Engineer: How does a nanobody grip a site where exposed leucines and a proline lie among charged side chains, next to a strand with backbone groups available for hydrogen bonding? The target is a DUF1330 domain-containing protein from Micromonosporaceae.

Target sequence: MTDQEPFRIVAVVEMATGHFEAGGRYEDEVLALLGRHGGQVERRLRTGDGGSEVQILAFESRAGYEAVLTDPARLSLRAALGVAAPTTRVLEVSDVP

Starting nanobody (VHH): QVQLVESGGGLVQPGGSLRLSCAASGRISDNDIMNWVRQPPGKGLEWVSGILIRSNKITYADSVEGRFTIIRDNDKKMVYLQMTSLKTEDTAVYYCARTDLLYQDTDYEGQGTQVTVSS

Structure prediction before any mutation:
């Protein structure tokens, strides 16, 4: 158990037009990688048409988040999708006291 | 906007070496991953190697680890892929790609460079 605040992000994911299902599967697979890098999904929300997700992710440290970004499994999955890969806007966030 | 131009491909025998170059123009952000991806004949894209600009963390696909080296030269805005011990299965068009993880998609703007490994 750590005393420090986690490194927390909000990811706003937009699935590629015509590829909502593949984008969702990609996100399923990438989020499954978080645990080996000290990360977890705090909340995952998807729009009714499947076109967008909002994810609240927490990591023990920024280094864990960066390790997900460079994880060969993630990079390989993303390359395989090519133009079908989702785009993601990432916001680093903290609790508002 | 980043523009990416690949070069350095060619015909080589198995066991040979090649060095691919990727020239980047425009802005490269600390949150960018610069990647090499390849497309073997009749197949989809395969990720080969990447470097996170912020930390210089380098990763490789299992199939190339120990044989390929990604190298970055920030002063010249260049990324290289040094390939050694080439195999026929390395035959592909090689692309340089930028992944912007904060705001944008992966940019695949180059024409690629052909690597052919054949006896």
């Amino acid at each position: 158990m750590t005393d420090q605040e986690p490194f927390r992000i909000v990811a706003v994911v937009e699935m590629a037009t015509g590829h909502f299902e593949a984008g969702g599967r990609y996100e399923d697979e990438v989020l499954a990688l978080l645990g080996r890098h000290g990360g977890q999904v705090e909340r995952r929300l998807r729009t009714g048409d499947g076109g967008s997700e909002v994810q609240i992710l927490a990591f023990e440290s920024r280094a864990g988040y960066e390790a997900v970004l460079t994880d060969p499994a993630r990079l390989s999955l993303r390359a395989a999708l090519g133009v079908a890969a989702p785009t993601t806007r990432v916001l680093e966030v903290s609790d508002v006291p | 906007q980043v523009q990416l131009v690949e070069s350095g491909g060619g015909l080589v025998q198995p066991g040979g070496s090649l060095r691919l170059s990727c020239a980047a123009s425009g802005r490269i952000s600390d949150n960018d991953i610069m990647n090499w991806v390849r497309q073997p004949p009749g197949k989809g894209l395969e990720w080969v190697s990447g470097i996170l600009i912020r930390s210089n963390k380098i990763t490789y696909a299992d199939s190339v680890e120990g044989r390929f080296t990604i190298i970055r030269d920030n002063d010249k805005k260049m990324v290289y892929l040094q390939m050694t011990s080439l195999k026929t299965e390395d035959t592909a068009v090689y692309y340089c790609a930028r992944t912007d993880l904060l705001y944008q998609d992966t940019d695949y703007e180059g024409q690629g460079t052909q690597v052919t490994v054949s006896s």

Analyst: The structures are computed, and every verdict on binding is a prediction drawn from a modelled interface. Numbering runs sequentially along each chain, not by an antibody scheme. At the start, binder Ile33 and Leu101 rest on target Leu69, while binder Trp47 covers target Pro72 and Leu75.

Engineer: Binder Leu52 lies against target Glu66 and Thr70. What does L52S do?

Analyst: The modelled interface holds level, so leucine stays. Serine only grazes Glu66, but binder Leu101 and Gln104 gain contacts elsewhere, which may offset the lost packing.

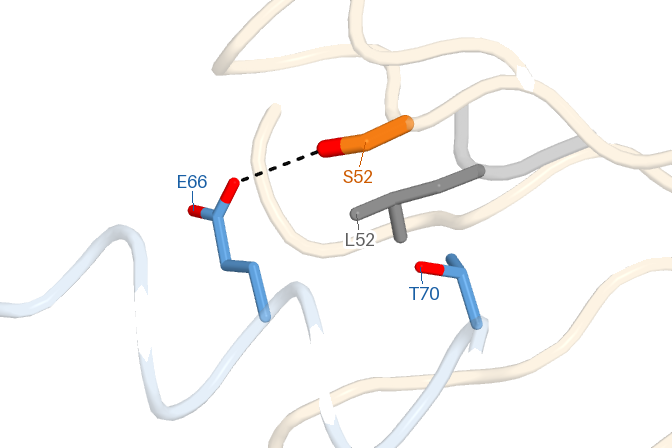
L52S beside target Glu66 and Thr70, with the old side chain gray, the new one orange and target residues blue. Each close-up shows one of several predicted models, with close polar atoms joined by dashes; some don't hold up in repeat predictions, and the text doesn't count them.

Engineer: And L52E+L102V? Besides that same leucine, it changes binder Leu102, which pairs backbone to backbone with target Val90.

Analyst: The modelled interface deteriorates, and the nanobody cannot be placed reliably. Repulsion between the new glutamate and target Glu66 is plausible, but neither mutation is isolated.

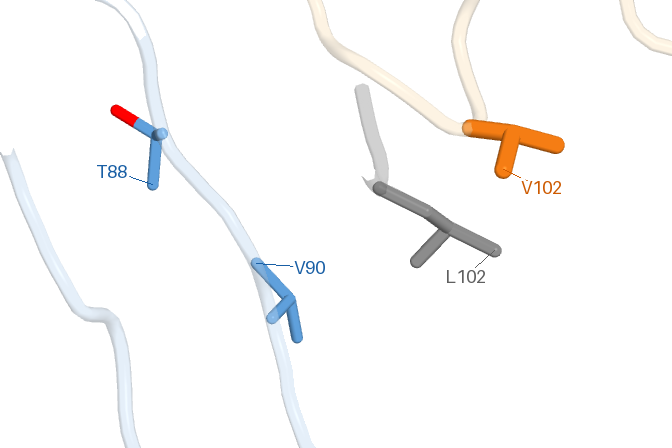
L102V with target Thr88 and Val90.

Engineer: Binder Asp105 forms a salt bridge with target Arg78. How does D105F fare?

Analyst: There is no appreciable change. Phenylalanine merely brushes target Arg78 and Thr87, so the salt bridge appears dispensable.

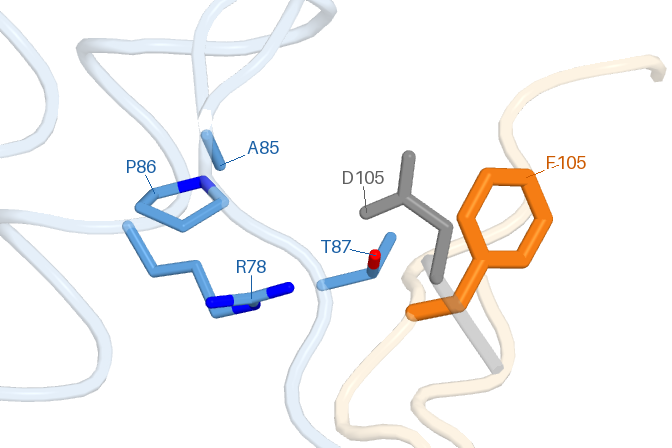
D105F near target Arg78, Ala85, Pro86 and Thr87.

Engineer: What about I53V+L102E? Binder Ile53 has no stable target contact, and Leu102 has its backbone bond to target Val90.

Analyst: This variant is on a par with the start. Val53 stays out of contact, and Glu102 only skims the target strand from Thr88 to Val90. The contacts don't explain why losing a steady backbone bond costs so little.

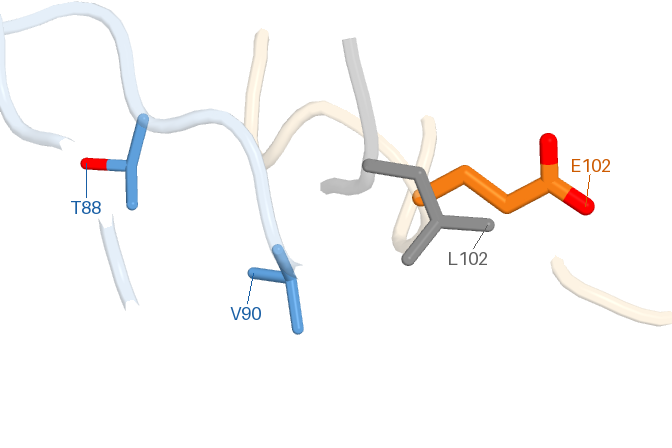
L102E with target Thr88 and Val90.

Engineer: Binder Arg54 makes a salt bridge to target Glu66 but sits near the like charge of target Arg62. What follows from R54K?

Analyst: The modelled interface is essentially unchanged. Lysine keeps both the bridge and the unfavorable neighbor, as expected when the charge is preserved.

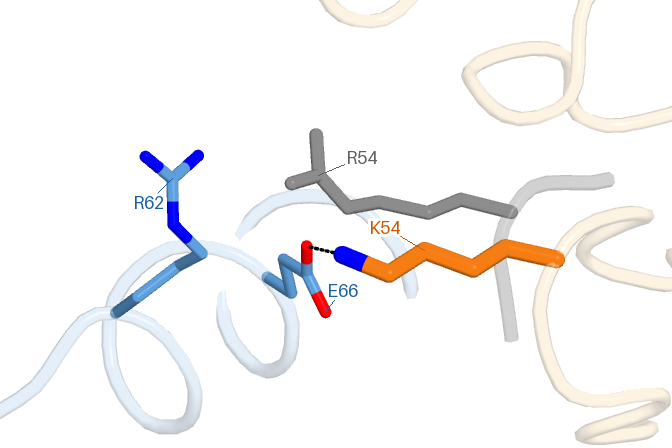
R54K beside target Arg62 and Glu66.

Engineer: N35S+R54G replaces that arginine along with binder Asn35, which lightly touches target Leu75. What happens?

Analyst: The result is about even, and the start remains the best design so far. Neither new residue holds a target contact. Perhaps attraction and repulsion at position 54 roughly cancel, though the paired mutation clouds that reading.

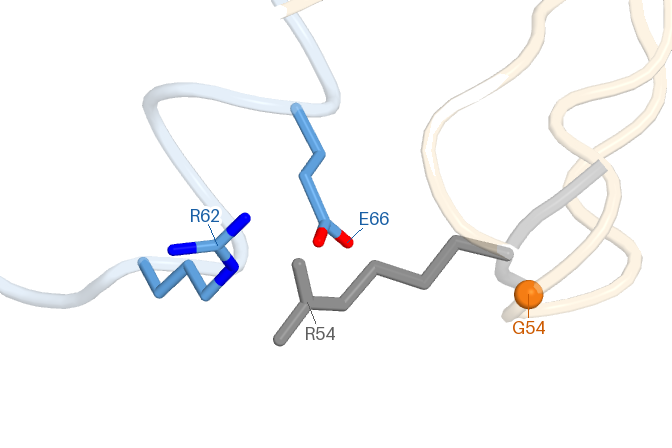
R54G with target Arg62 and Glu66.

Engineer: D105R reverses the charge on the binder's bridge partner for target Arg78. What is the prediction?

Analyst: The modelled interface improves, and D105R is carried forward. Arg105 gives up the bridge and settles against target Thr87. Since phenylalanine brings no gain, removing aspartate seems insufficient; arginine's flexible reach or its charge may supply the difference.

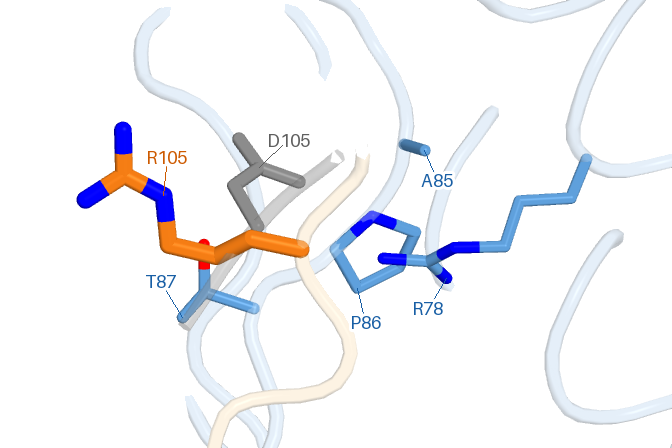
D105R near target Arg78, Ala85, Pro86 and Thr87.

Engineer: Binder Lys57 just reaches target Ala67 and Thr70. What does K57R give?

Analyst: A large improvement in the modelled interface, so it joins D105R. Arg57 lies against both residues and hydrogen-bonds to the backbone of target Ala63. Binder Ser55 gains a hydrogen bond to target Glu66, while binder Thr106 loses one to target Arg78. The charge is the same, so the broad, flat guanidinium group probably fits this helix better than lysine's small tip.

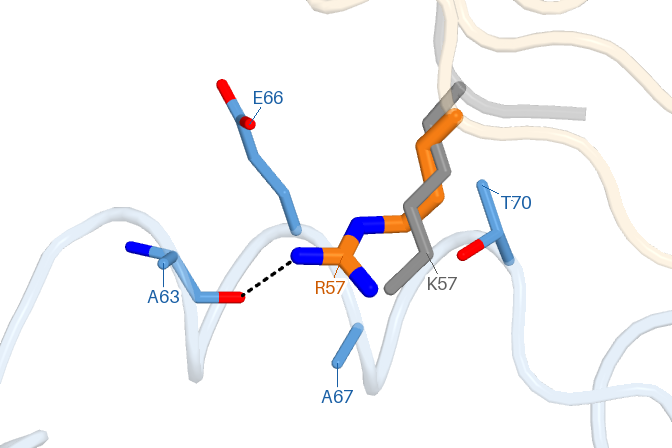
K57R beside target Ala63, Glu66, Ala67 and Thr70.

Engineer: Binder Gln104 hydrogen-bonds to target Arg74, has a backbone hydrogen bond with Arg78 and rests on Thr88. How about Q104D?

Analyst: It comes out level, and glutamine stays. Aspartate forms salt bridges with both arginines and a backbone pairing with Thr88. The cost of stripping water from those charges may cancel the attraction.

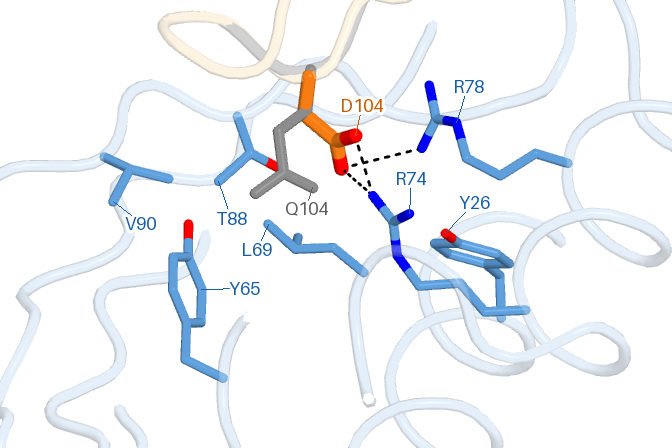
Q104D among target residues including Arg74, Arg78 and Thr88.

Engineer: Binder Thr59 hydrogen-bonds to the backbone of target Thr70 and touches both Thr70 and Pro72. What does T59S change?

Analyst: Little overall, so threonine is retained. Serine loses the packing against Thr70 but keeps the hydrogen bond and the Pro72 contact, suggesting that the hydroxyl matters more than the methyl.

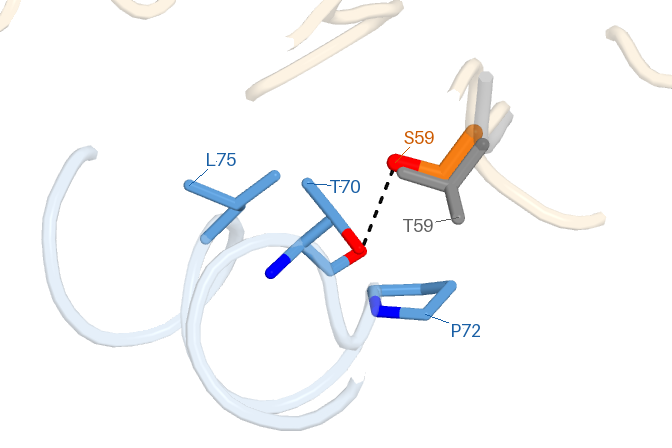
T59S with target Thr70, Pro72 and Leu75.

Engineer: And L101T, where the binder's leucine sits against target Leu69?

Analyst: Here the modelled interface improves, and Thr101 enters the best design so far. It still rests on Leu69, so the contacts don't explain the gain. A smaller, beta-branched residue might favor a suitable loop shape.

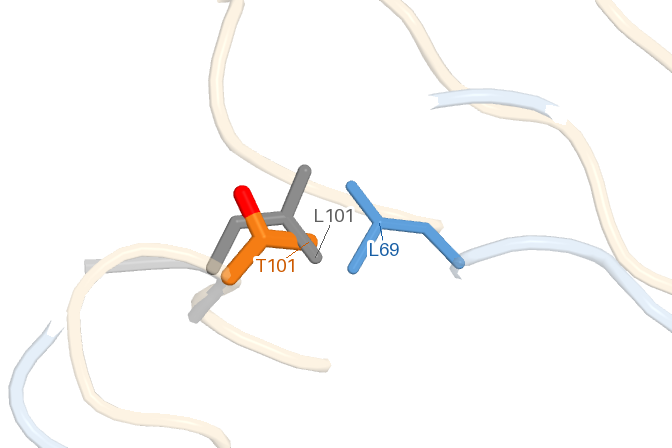
L101T beside target Leu69.

Engineer: Binder Ile53 still has no lasting contact with the target. What comes of I53G?

Analyst: The modelled interface deteriorates. Glycine makes no steady contact either, and other binder residues even gain some. With valine tolerated in an earlier pair, a branched side chain may support the binder's own loop, which glycine would loosen.

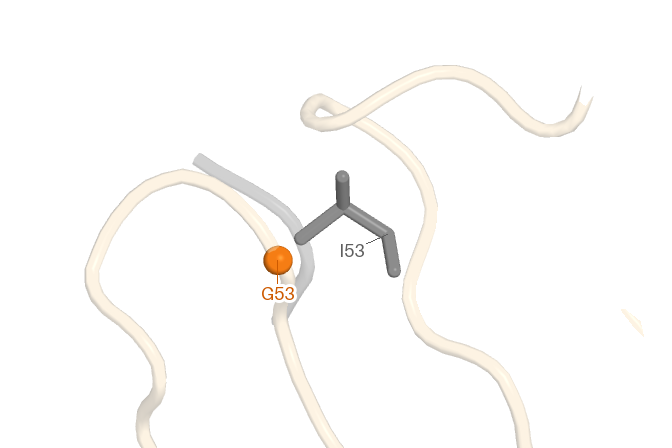
I53G, with no target residue close enough to be drawn.

Engineer: What about N35W, at the binder asparagine that grazes target Leu75?

Analyst: That variant makes the modelled interface worse. Tryptophan reaches target Arg78 and Ala79, and binder Gln104 gains strand contacts, but binder Leu52 comes off target Thr70. The large ring may shift how the nanobody sits.

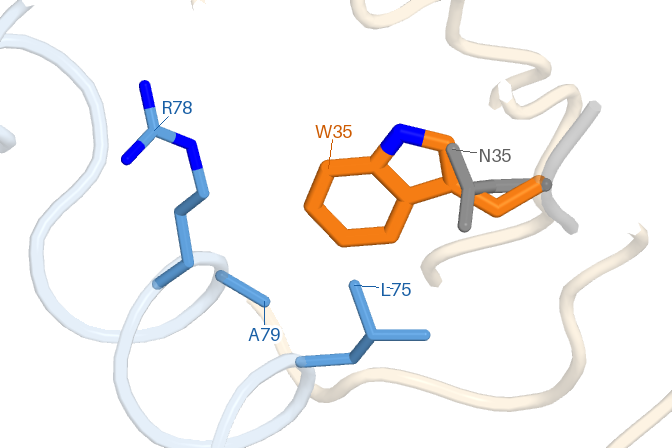
N35W with target Leu75, Arg78 and Ala79.

Engineer: In the best design so far, binder Arg57 lies on target Ala67 and Thr70. How does R57A compare?

Analyst: The modelled interface deteriorates. Alanine scarcely reaches Thr70, and binder Ser55 loses its bond to target Glu66, although binder Arg54 regains a salt bridge there. A methyl group is probably too short to cover this part of the helix.

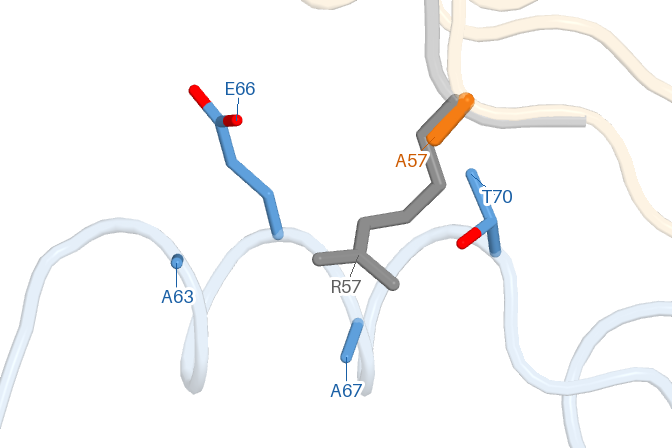
R57A near target Ala63, Glu66, Ala67 and Thr70.

Engineer: Binder Arg54 currently sits near target Arg62 without a steady salt bridge. What does R54W do?

Analyst: It causes the modelled interface to deteriorate, even though the like-charge pairing disappears and tryptophan hydrogen-bonds to target Glu66. The contacts offer no clear cause. Lysine and glycine are tolerated in earlier variants, so rigid bulk may be the difficulty.

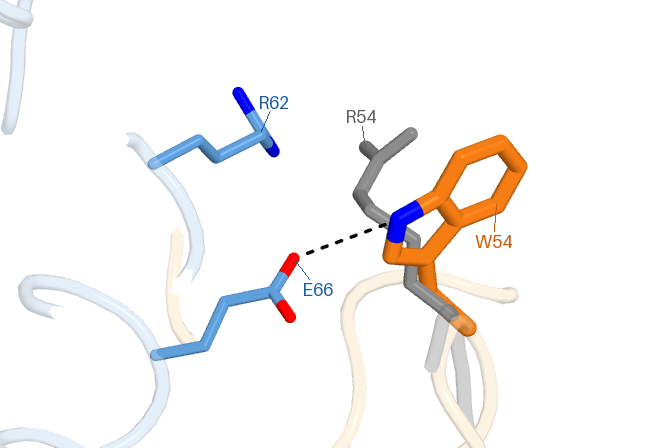
R54W beside target Arg62 and Glu66.

Engineer: R57Y+L102W changes the binder arginine on target Ala67 and Thr70, and the leucine paired with target Val90. What is the outcome?

Analyst: The modelled interface deteriorates sharply. Tyr57 lies on target Glu66 and Ala67, and both it and binder Leu52 lack packing against Thr70. Trp102 keeps the backbone bond. Uncovering Thr70 could contribute, but either aromatic residue might be responsible.

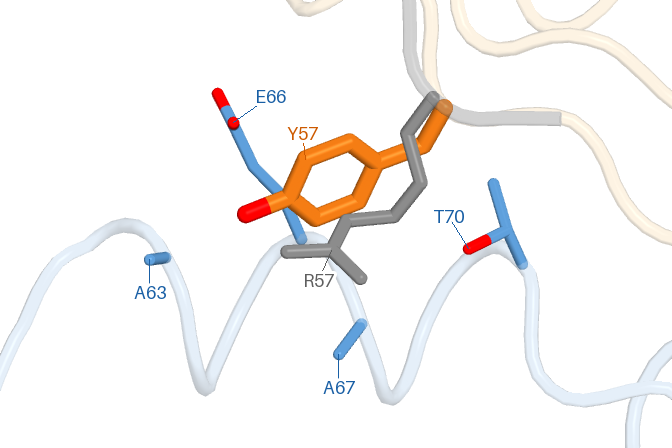
R57Y with target Ala63, Glu66, Ala67 and Thr70.

Engineer: Binder Ser55 hydrogen-bonds to target Glu66. And with S55R?

Analyst: The modelled interface is poorer. Arginine forms salt bridges with target Asp3 and Glu66, and binder Arg54 also bridges to Glu66, so the contacts alone don't account for it. Crowding another positive charge beside binder Arg54 and Arg57 may cost more than the bridges return.

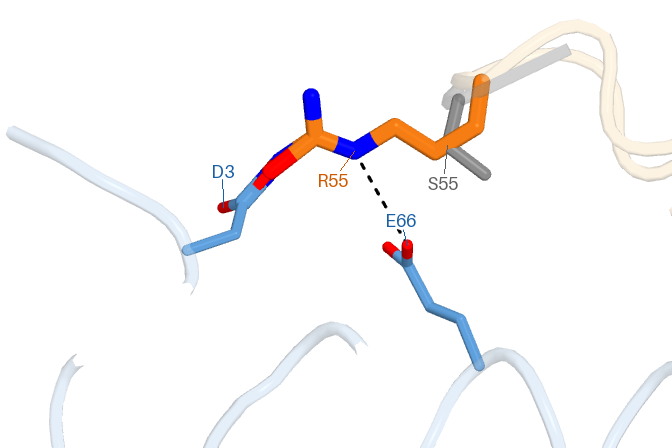
S55R near target Asp3 and Glu66.

Engineer: What does L52T do to the binder leucine that rests on target Glu66 and Thr70?

Analyst: There is a large deterioration in the modelled interface. Threonine hardly reaches Thr70, and binder Ser55 loses its bond to Glu66, though binder Ile33 picks up Thr70. Size alone is no explanation, since serine is tolerated in the starting design. Beta branching may fit badly, or leucine may matter more once Arg57 and Ser55 engage the helix.

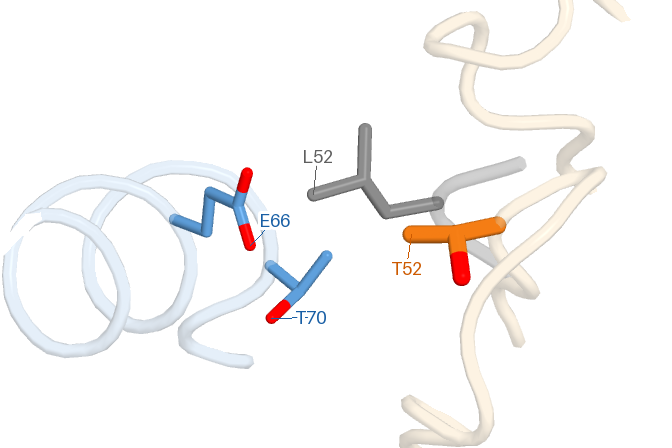
L52T beside target Glu66 and Thr70.

Engineer: How about N35L+L102N? Binder Asn35 brushes target Leu75, and binder Leu102 bonds through its backbone to target Val90.

Analyst: The modelled interface improves, and both mutations are kept. Leu35 nestles against Leu75, while Asn102 preserves the backbone bond. Binder Arg54 regains its bridge to target Glu66, and backbone pairing with target Thr88 passes from binder Tyr103 to Gln104. Leucine plausibly adds nonpolar contact that serine cannot, without tryptophan's bulk, but neither mutation can be credited alone.

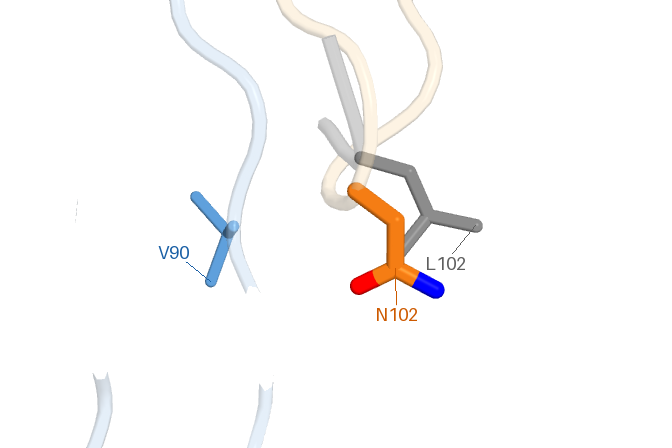
L102N with target Val90.

Engineer: Which design is best overall?

Analyst: The one carrying N35L+K57R+L101T+L102N+D105R. Its modelled interface is greatly improved over the start and is predicted with confidence.

Final sequence: QVQLVESGGGLVQPGGSLRLSCAASGRISDNDIMLWVRQPPGKGLEWVSGILIRSNRITYADSVEGRFTIIRDNDKKMVYLQMTSLKTEDTAVYYCARTDTNYQRTDYEGQGTQVTVSS

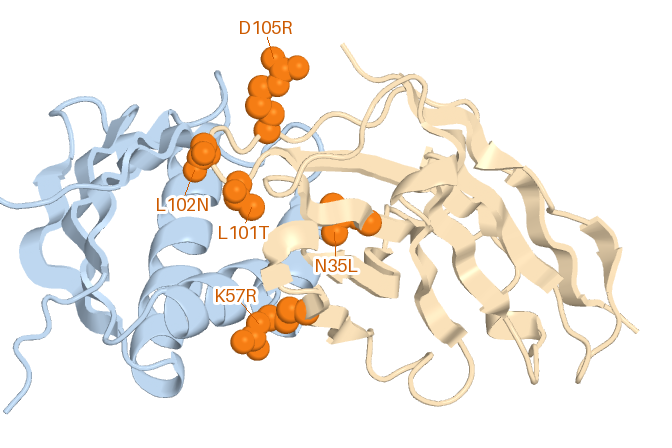
The whole final complex, with the target pale blue, the binder pale orange and side chains that differ from the start as orange spheres.

Engineer: What does this target want from a binder?

Analyst: The predictions favor close packing along the target's helices. The clearest preference is arginine at binder position 57, over target Ala67 and Thr70. Nearby, they favor binder Leu52, a small hydrogen-bonding Ser55 at target Glu66, and a hydroxyl at binder position 59 for the Thr70 backbone. Binder Ile33 and a compact Thr101 cover target Leu69. Binder Trp47 and a medium-sized nonpolar Leu35 cover target Leu75, although Ile33 and Trp47 are never varied and Leu35 arrives in a pair.

Along the strand, binder positions 102 and 104 pair through their backbones with target Val90 and Thr88, with some latitude in side chain, and arginine is favored at binder position 105, against target Thr87.

In the binder, the predictions disfavor tryptophan at 35 or 54, threonine at 52, glycine at 53, arginine at 55 and alanine at 57. Extra salt bridges do not by themselves improve predicted binding, so the choices favored are side chains that fit the helical surface while preserving their neighbors' contacts.